# Fitting an antibody to a Microviridae nonstructural protein

How can a binder cover a surface where arginines, glutamates and nonpolar side chains sit close together? That is the problem this site on a Microviridae nonstructural protein poses for an antibody Fv. All structures and binding outcomes here are computed by a predictive model, not measured.

Target: MKLILFSVRDEKVEAFLPLIQARARGEATRMFVQACTTADHQFAKAAGDYTLYELGVFDDVSGQVVSNSEPLRIMNGFEALEASKA

Starting antibody: VH: QVQLQESGPGLVKPSETLSLTCTVSGYSKIALDFWGWIRQPPGKGLEWIGSIFGHRFTYYNPSLKTRVTISVDTSKNQFSLKLSSVTAADTAVYYCARLEYLSGPLRPGGESVLDIWGQGTMVTVSS VL: QSALTQPPSASGSPGQSVTISCTGTSSDVGDYDYVSWYQQHPGKAPKLMIYEVSERLSGVPDRFSGSKSGNTASLTVSGLQAEDEADYYCSSHDMDDVTVFGGGTKLTVL

The predicted pose of the binder on its target:
Amino acid sequence: MKLILFSVRDEKVEAFLPLIQARARGEATRMFVQACTTADHQFAKAAGDYTLYELGVFDDVSGQVVSNSEPLRIMNGFEALEASKA
Amino acid sequence: QVQLQESGPGLVKPSETLSLTCTVSGYSKIALDFWGWIRQPPGKGLEWIGSIFGHRFTYYNPSLKTRVTISVDTSKNQFSLKLSSVTAADTAVYYCARLEYLSGPLRPGGESVLDIWGQGTMVTVSS
Amino acid sequence: QSALTQPPSASGSPGQSVTISCTGTSSDVGDYDYVSWYQQHPGKAPKLMIYEVSERLSGVPDRFSGSKSGNTASLTVSGLQAEDEADYYCSSHDMDDVTVFGGGTKLTVL
Repeated sequence: MKLILFSVRDEKVEAFLPLIQARARGEATRMFVQACTTADHQFAKAAGDYTLYELGVFDDVSGQVVSNSEPLRIMNGFEALEASKA
Repeated sequence: QVQLQESGPGLVKPSETLSLTCTVSGYSKIALDFWGWIRQPPGKGLEWIGSIFGHRFTYYNPSLKTRVTISVDTSKNQFSLKLSSVTAADTAVYYCARLEYLSGPLRPGGESVLDIWGQGTMVTVSS
Repeated sequence: QSALTQPPSASGSPGQSVTISCTGTSSDVGDYDYVSWYQQHPGKAPKLMIYEVSERLSGVPDRFSGSKSGNTASLTVSGLQAEDEADYYCSSHDMDDVTVFGGGTKLTVL
């Protein structure tokens, strides 16, 4: 089975947070947007400091990781807030 | 309990735009979930049309993509389908549904499934 | 674009077992456990029965089971009952959230 690898970059610290695995890109999108809109969540406190990236694919049969040539930017936390506006 | 109900005209003329609305009840944060449209021509199989998360993240069937728009209206707790330039081939029962990610135990992510469906509404394309 | 292939019909007598196949490709069935099964009675909306190849939703009888081998997923209905007469659809999706249904199988209980 192939899993997509994501990470949220903390733009203030200039570092990527721990890896996130998802089976589809929409799953990671929802998770990031929900984190940015949940009042007590770290991302919600300063949404503009966090950016979701796609990093590559992990195949759990072969054990292989295929990285993107560079992290693929998906969205910043401000874009997440705009996309989920009530 | 979350419930979905389709509404819109049952008859649409060829070359016009089919427009349907799904009203979501028992749920208040519709911009934080995935919603989808599926159709079924009479006596035929299911065809996924597309889905939307929030106001902007749309996922469309490639065969329909140039004619489909799905949108959300959070003030009315509704999401909608527009299908342009319809022909007789677009005659079908149209369903709205909630898309969820479900996972078995010990799995690091979910499968995209349609776990709650509306009752369906028949749309006929005829002169 | 991938399509999921199902037999158009299947049949069995009450108490027997029937297996419905769903054949796709490595990119929708083979490499991913993204196979779900829906039951549809005449005039009704489809109902999700099985997800992740073999996981039954709460309230789905044990006589419904799912499996996968290579690019083919299977729904097995054992101990056939009259109410099992319905159309059955497999579904899969890709990493881009593009969803595909099989053509459907009409199950007749003889």

Numbering runs sequentially along each chain. Each mutant is built on the incumbent, the best design so far, and compared with it.

## Heavy-chain L32F + R107P, light-chain D31E + Y32L

Q: True or false: this mutant is predicted to bind less well than the incumbent.

A: True. Heavy-chain F32 trades a backbone hydrogen bond to target Q34 for packing on T37 and S84, while P107 leaves target R23. The light-chain mutations give up backbone bonds and packing at target M1 and K2. These losses may outweigh the new packing.

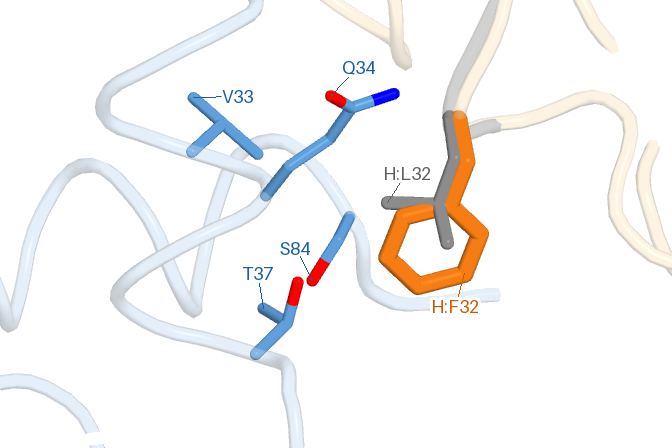
Heavy-chain L32F near target Q34, T37 and S84, with the old side chain gray, the new one orange and target residues blue. In every panel, a dashed line is a polar contact in that particular model; some don't hold up in repeat predictions, and the text doesn't count them.

## Heavy-chain F57Q + G110S, light-chain Y34V + H93G

Q: If built, would this mutant be expected to outbind the incumbent?

A: Probably not; it would fall short. Heavy-chain S110 adds a hydrogen bond to target E27, but Q57 loses target A83. Light-chain V34, lacking a hydroxyl, drops the bond to target R23's backbone, and G93 loses a marginal contact.

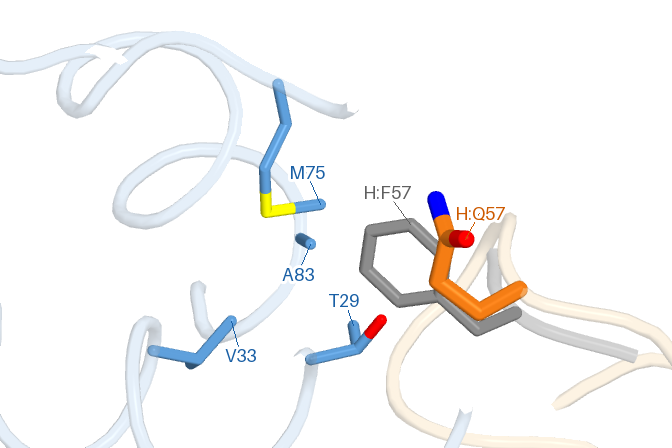
Heavy-chain F57Q with target T29, V33, M75 and A83.

## Heavy-chain D33Y, light-chain D31P

Q: Do these mutations reduce predicted binding?

A: No, it holds about level, and the incumbent stays. Heavy-chain Y33 forfeits a salt bridge to target R30, and light-chain P31 loses backbone bonds to target M1 and K2. New packing of heavy-chain Y59 on target G26 may compensate.

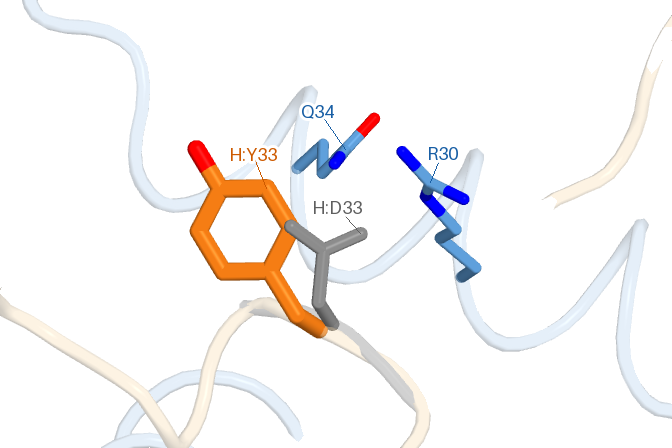
Heavy-chain D33Y with target R30 and Q34.

## Heavy-chain K29N

Q: True or false: K29N leaves predicted binding weaker.

A: False; it is stronger, and this mutant becomes the incumbent. The CDR-H1 lysine has no stable contact, whereas asparagine hydrogen-bonds to target S84's backbone and packs on A86. A short, neutral amide seems to suit the target's exposed C-terminal backbone.

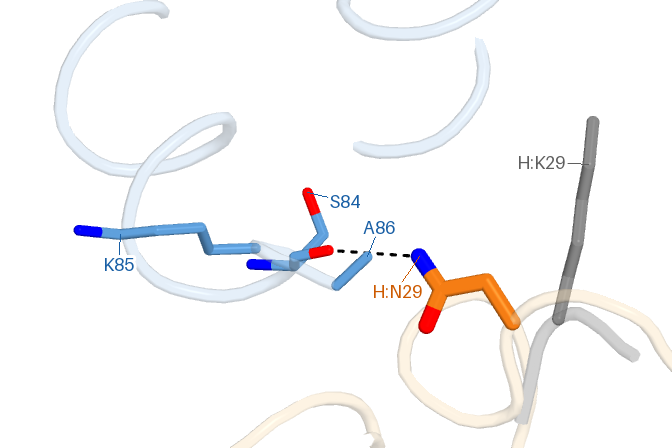
Heavy-chain K29N with target S84, K85 and A86.

## Heavy-chain F53Y + Y59R + Y101S, light-chain D96F

Q: Would this mutant, once made, be expected to beat the incumbent?

A: Probably not; it would fall far short. The model cannot place it reliably, so its contacts are unknown. The mutations alter heavy-chain F53 and Y101, which lie against the target helix around R30, and remove the charge that pairs light-chain D96 with target R25.

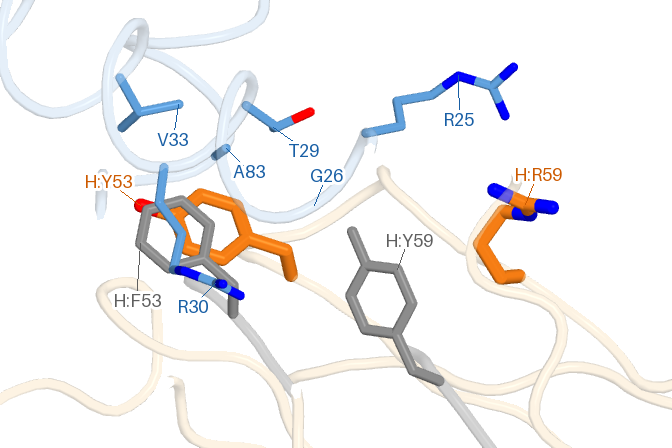
Heavy-chain F53Y + Y59R with target R25, G26, T29, R30 and V33.

## Heavy-chain D33Q, light-chain M95R

Q: Does this pair lower predicted binding?

A: Yes, it does. Neutral heavy-chain Q33 loses the salt bridge to target R30. Light-chain R95 keeps its contacts with target I4 and R25 and adds packing on K2. The mutant carrying D33Y tolerates losing that same bridge, so this loss alone is an incomplete explanation.

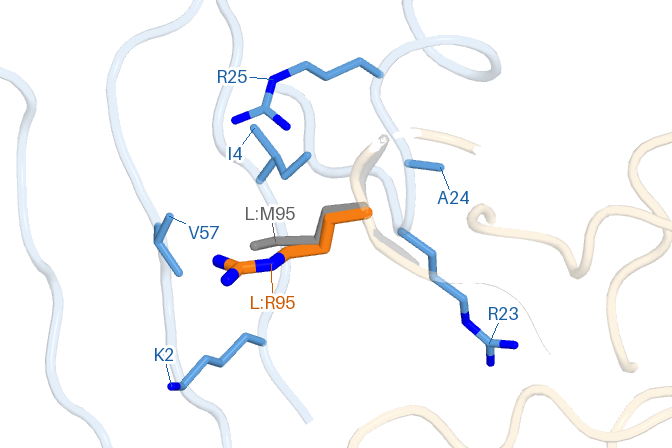
Light-chain M95R with target K2, I4 and R25.

## Heavy-chain F53Q, light-chain D33M

Q: True or false: this mutant is predicted to bind more weakly than the incumbent.

A: True. Heavy-chain Q53 gains a hydrogen bond to target T29 but loses V33, suggesting that an amide is a poor substitute for the ring on this helix. Light-chain M33 also abandons target M1.

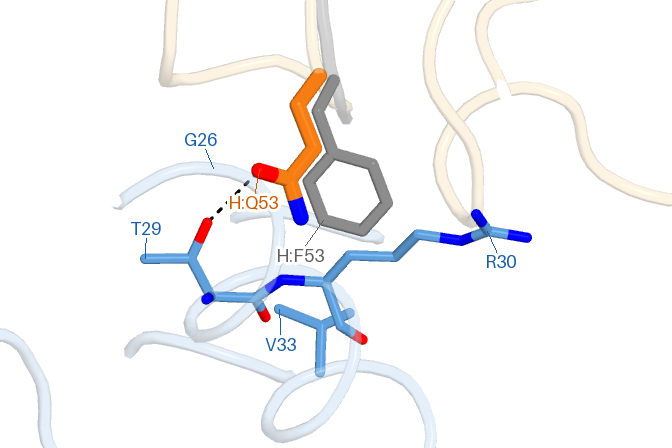
Heavy-chain F53Q with target T29, R30 and V33.

## Heavy-chain S103R, light-chain G30E

Q: Assuming this mutant were built, should it outbind the incumbent?

A: Most likely, yes, and both mutations carry forward. Neither original residue holds a steady contact. Heavy-chain R103 now reaches from CDR-H3 to form a salt bridge with target E27, while light-chain E30 makes no lasting contact. The bridge is a plausible cause, though it is not tested alone.

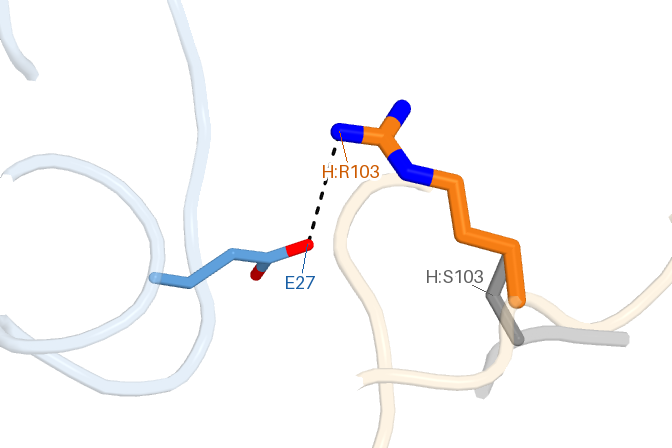
Heavy-chain S103R with target E27.

## Heavy-chain A31V + G110P

Q: Do these mutations weaken predicted binding?

A: Yes, greatly. V31 still packs on target S84, but heavy-chain N29 loses its hold nearby, perhaps crowded by the branched side chain. P110 bonds to target R23 in place of E27; proline has no backbone NH and may reshape the loop.

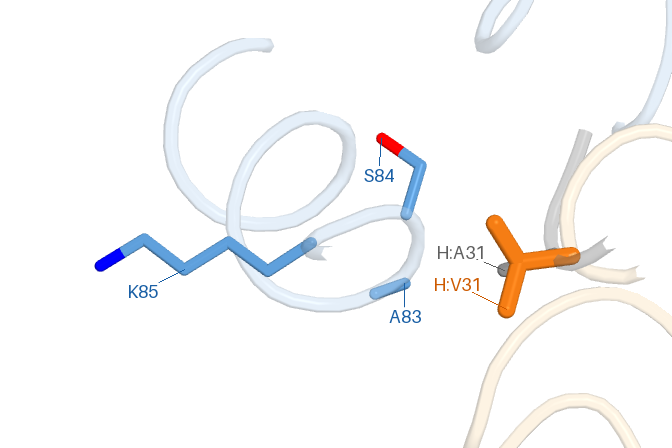
Heavy-chain A31V with target A83, S84 and K85.

## Heavy-chain A31G + Y101S, light-chain Y34F + D97E

Q: True or false: predicted binding falls below the incumbent's.

A: True, by a wide margin. Heavy-chain G31 loses target S84, and S101 only grazes E27, where tyrosine packs on G26, E27 and R30 and bonds to the backbone. Light-chain F34 and E97 preserve or extend their contacts, so suspicion falls on the smaller heavy-chain residues.

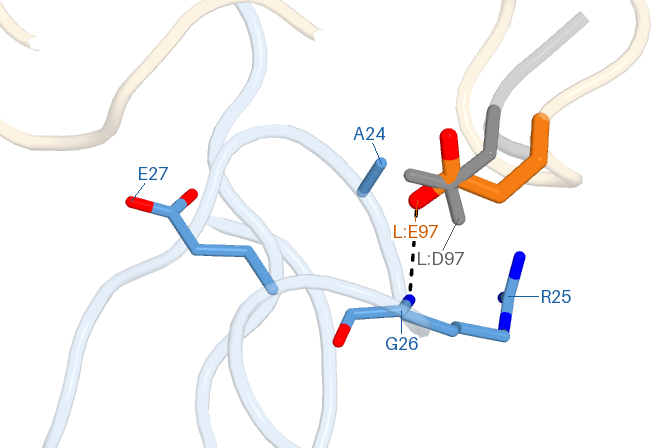
Light-chain D97E with target A24, R25, G26 and E27.

## Heavy-chain F53D + F57Q

Q: If made, would this mutant be expected to surpass the incumbent?

A: Probably not; it would trail badly. The two CDR-H2 rings cover target T29, R30, V33, M75 and A83, and their polar replacements leave only a faint contact with T29. This largely nonpolar patch appears to need hydrophobic cover.

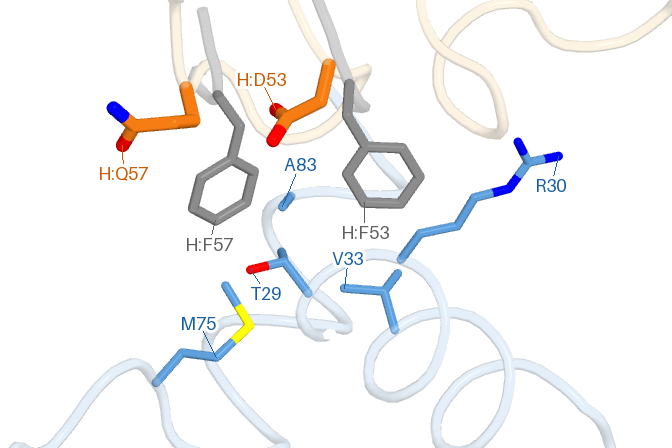
Heavy-chain F53D + F57Q with target T29, R30, V33, M75 and A83.

## Heavy-chain F34L + L106G + G109A, light-chain M95R

Q: Does this set reduce predicted binding?

A: No, it increases it, and all four mutations join the incumbent. Heavy-chain A109 swaps a backbone bond for packing on target A22 and R23, L34 lets go of target G26 and R30, and G106 stays clear. Light-chain R95 retains methionine's contacts. Elsewhere, heavy-chain R56 gains a salt bridge to target E79. No single mutation can be credited.

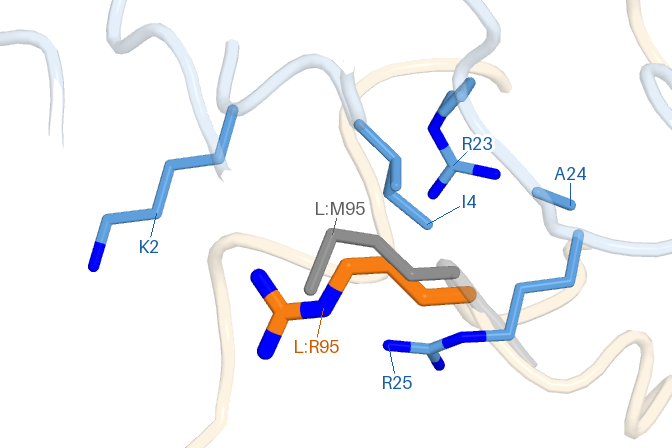
Light-chain M95R with target I4, R23 and R25.

## Heavy-chain F53W

Q: True or false: with F53W, predicted binding no longer matches the incumbent's.

A: True; it is far weaker. Tryptophan still packs on target T29, R30 and V33, but heavy-chain H55 loses its backbone bond to target A83, and R56 its bridge to E79. The larger ring probably displaces the surrounding loop.

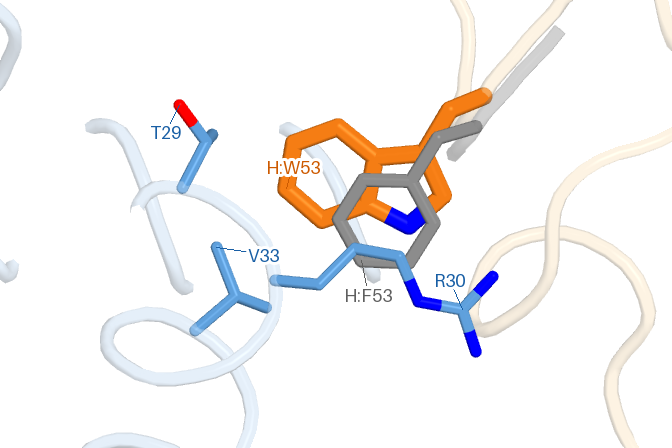
Heavy-chain F53W with target T29, R30 and V33.

## Heavy-chain L32E + H55N + Y101E, light-chain Y34K

Q: Would this mutant, if built, be expected to outdo the incumbent?

A: Probably not; it would lag far behind. Heavy-chain E101 puts a negative charge beside target E27, likely causing repulsion. Heavy-chain E32 trades packing on target T37 for a backbone bond to Q34, and light-chain K34 loses target M1. Heavy-chain N55 adds a bond to target E82, evidently too little to compensate.

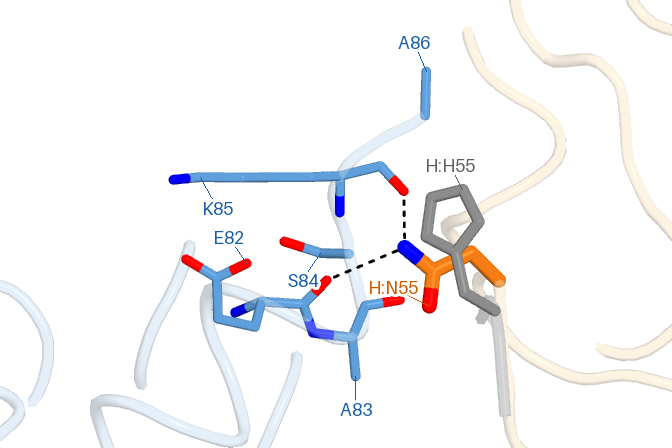
Heavy-chain H55N with target E82, A83 and K85.

## Light-chain E30M + D97L

Q: Do these mutations diminish predicted binding?

A: Yes, they do. In this incumbent, light-chain E30 forms a salt bridge with target K2, which methionine cannot. L97 exchanges a hydrogen bond to target G26's backbone for packing, and heavy-chain Y101 and G110 lose their bonds to target E27. Polar pairing seems preferable here.

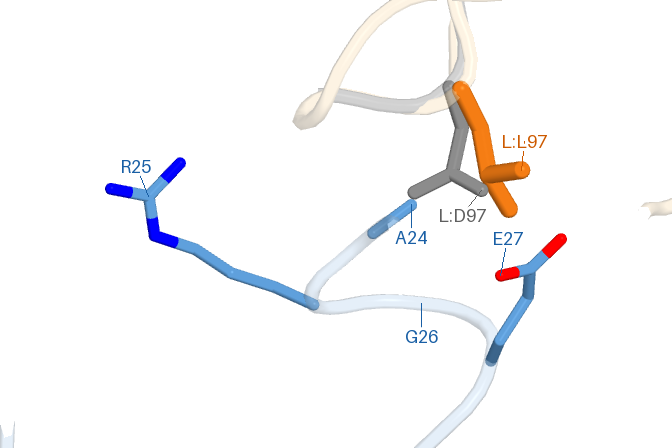
Light-chain D97L with target A24, G26 and E27.

## Heavy-chain F53M, light-chain D33Y

Q: True or false: this mutant is predicted to bind less tightly than the incumbent.

A: True. Heavy-chain M53 keeps target T29 and R30 but misses V33, while light-chain Y33 still packs on target M1. Hydrophobicity without phenylalanine's shape may be insufficient.

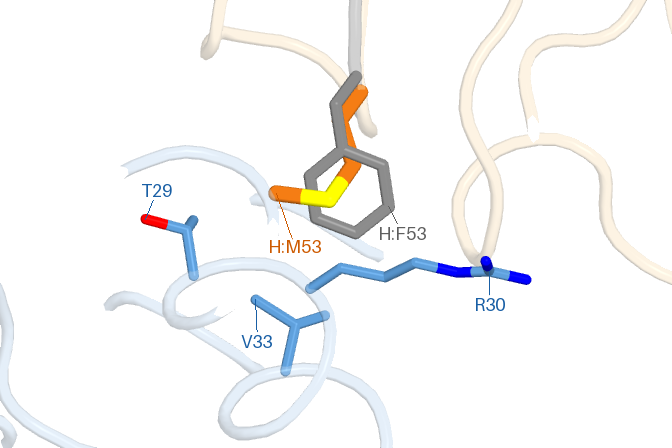
Heavy-chain F53M with target T29, R30 and V33.

## What this target wants

The best design carries heavy-chain K29N + F34L + S103R + L106G + G109A and light-chain G30E + M95R. It is predicted to bind far better than the starting antibody, with a confidently modelled interface.

Final antibody: VH: QVQLQESGPGLVKPSETLSLTCTVSGYSNIALDLWGWIRQPPGKGLEWIGSIFGHRFTYYNPSLKTRVTISVDTSKNQFSLKLSSVTAADTAVYYCARLEYLRGPGRPAGESVLDIWGQGTMVTVSS VL: QSALTQPPSASGSPGQSVTISCTGTSSDVEDYDYVSWYQQHPGKAPKLMIYEVSERLSGVPDRFSGSKSGNTASLTVSGLQAEDEADYYCSSHDRDDVTVFGGGTKLTVL

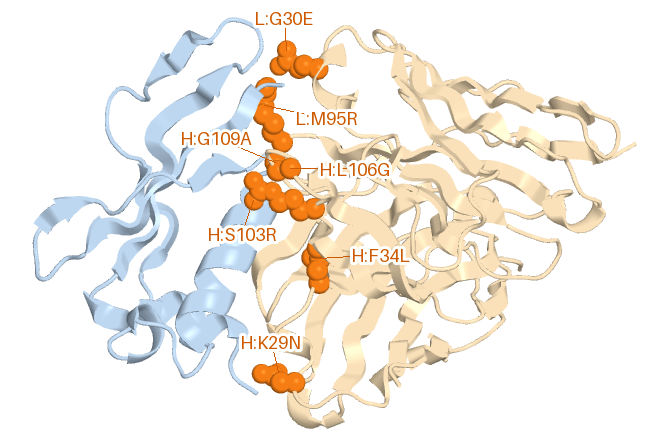
The final complex, with the target pale blue, the binder pale orange and side chains that differ from the start as orange spheres.

The predictions favor aromatic cover on the target's central helix: heavy-chain F53 on T29, R30 and V33, F57 on T29, M75 and A83, and Y101 on G26 and E27. Every mutant altering these rings fares worse, though only F53W is tested alone.

At the target's C-terminus, they favor a short amide at heavy-chain 29, the only gain traced to one mutation, beside the small A31 and the backbone bonds of H55.

Complementary charges complete the modelled interface. Heavy-chain D33 and E100 meet target R30, although D33 can be lost in one mutant without cost. Heavy-chain R56 meets target E79, and light-chain E30 and D96 meet target K2 and R25. Heavy-chain R103 arrives with a predicted gain, but its bridge to target E27 is absent from the final model.

The predictions argue against a bulkier or polar residue at heavy-chain 53 and, more tentatively, against serine or an acid at heavy-chain 101, proline at heavy-chain 110, and nonpolar replacements for light-chain E30 and D97.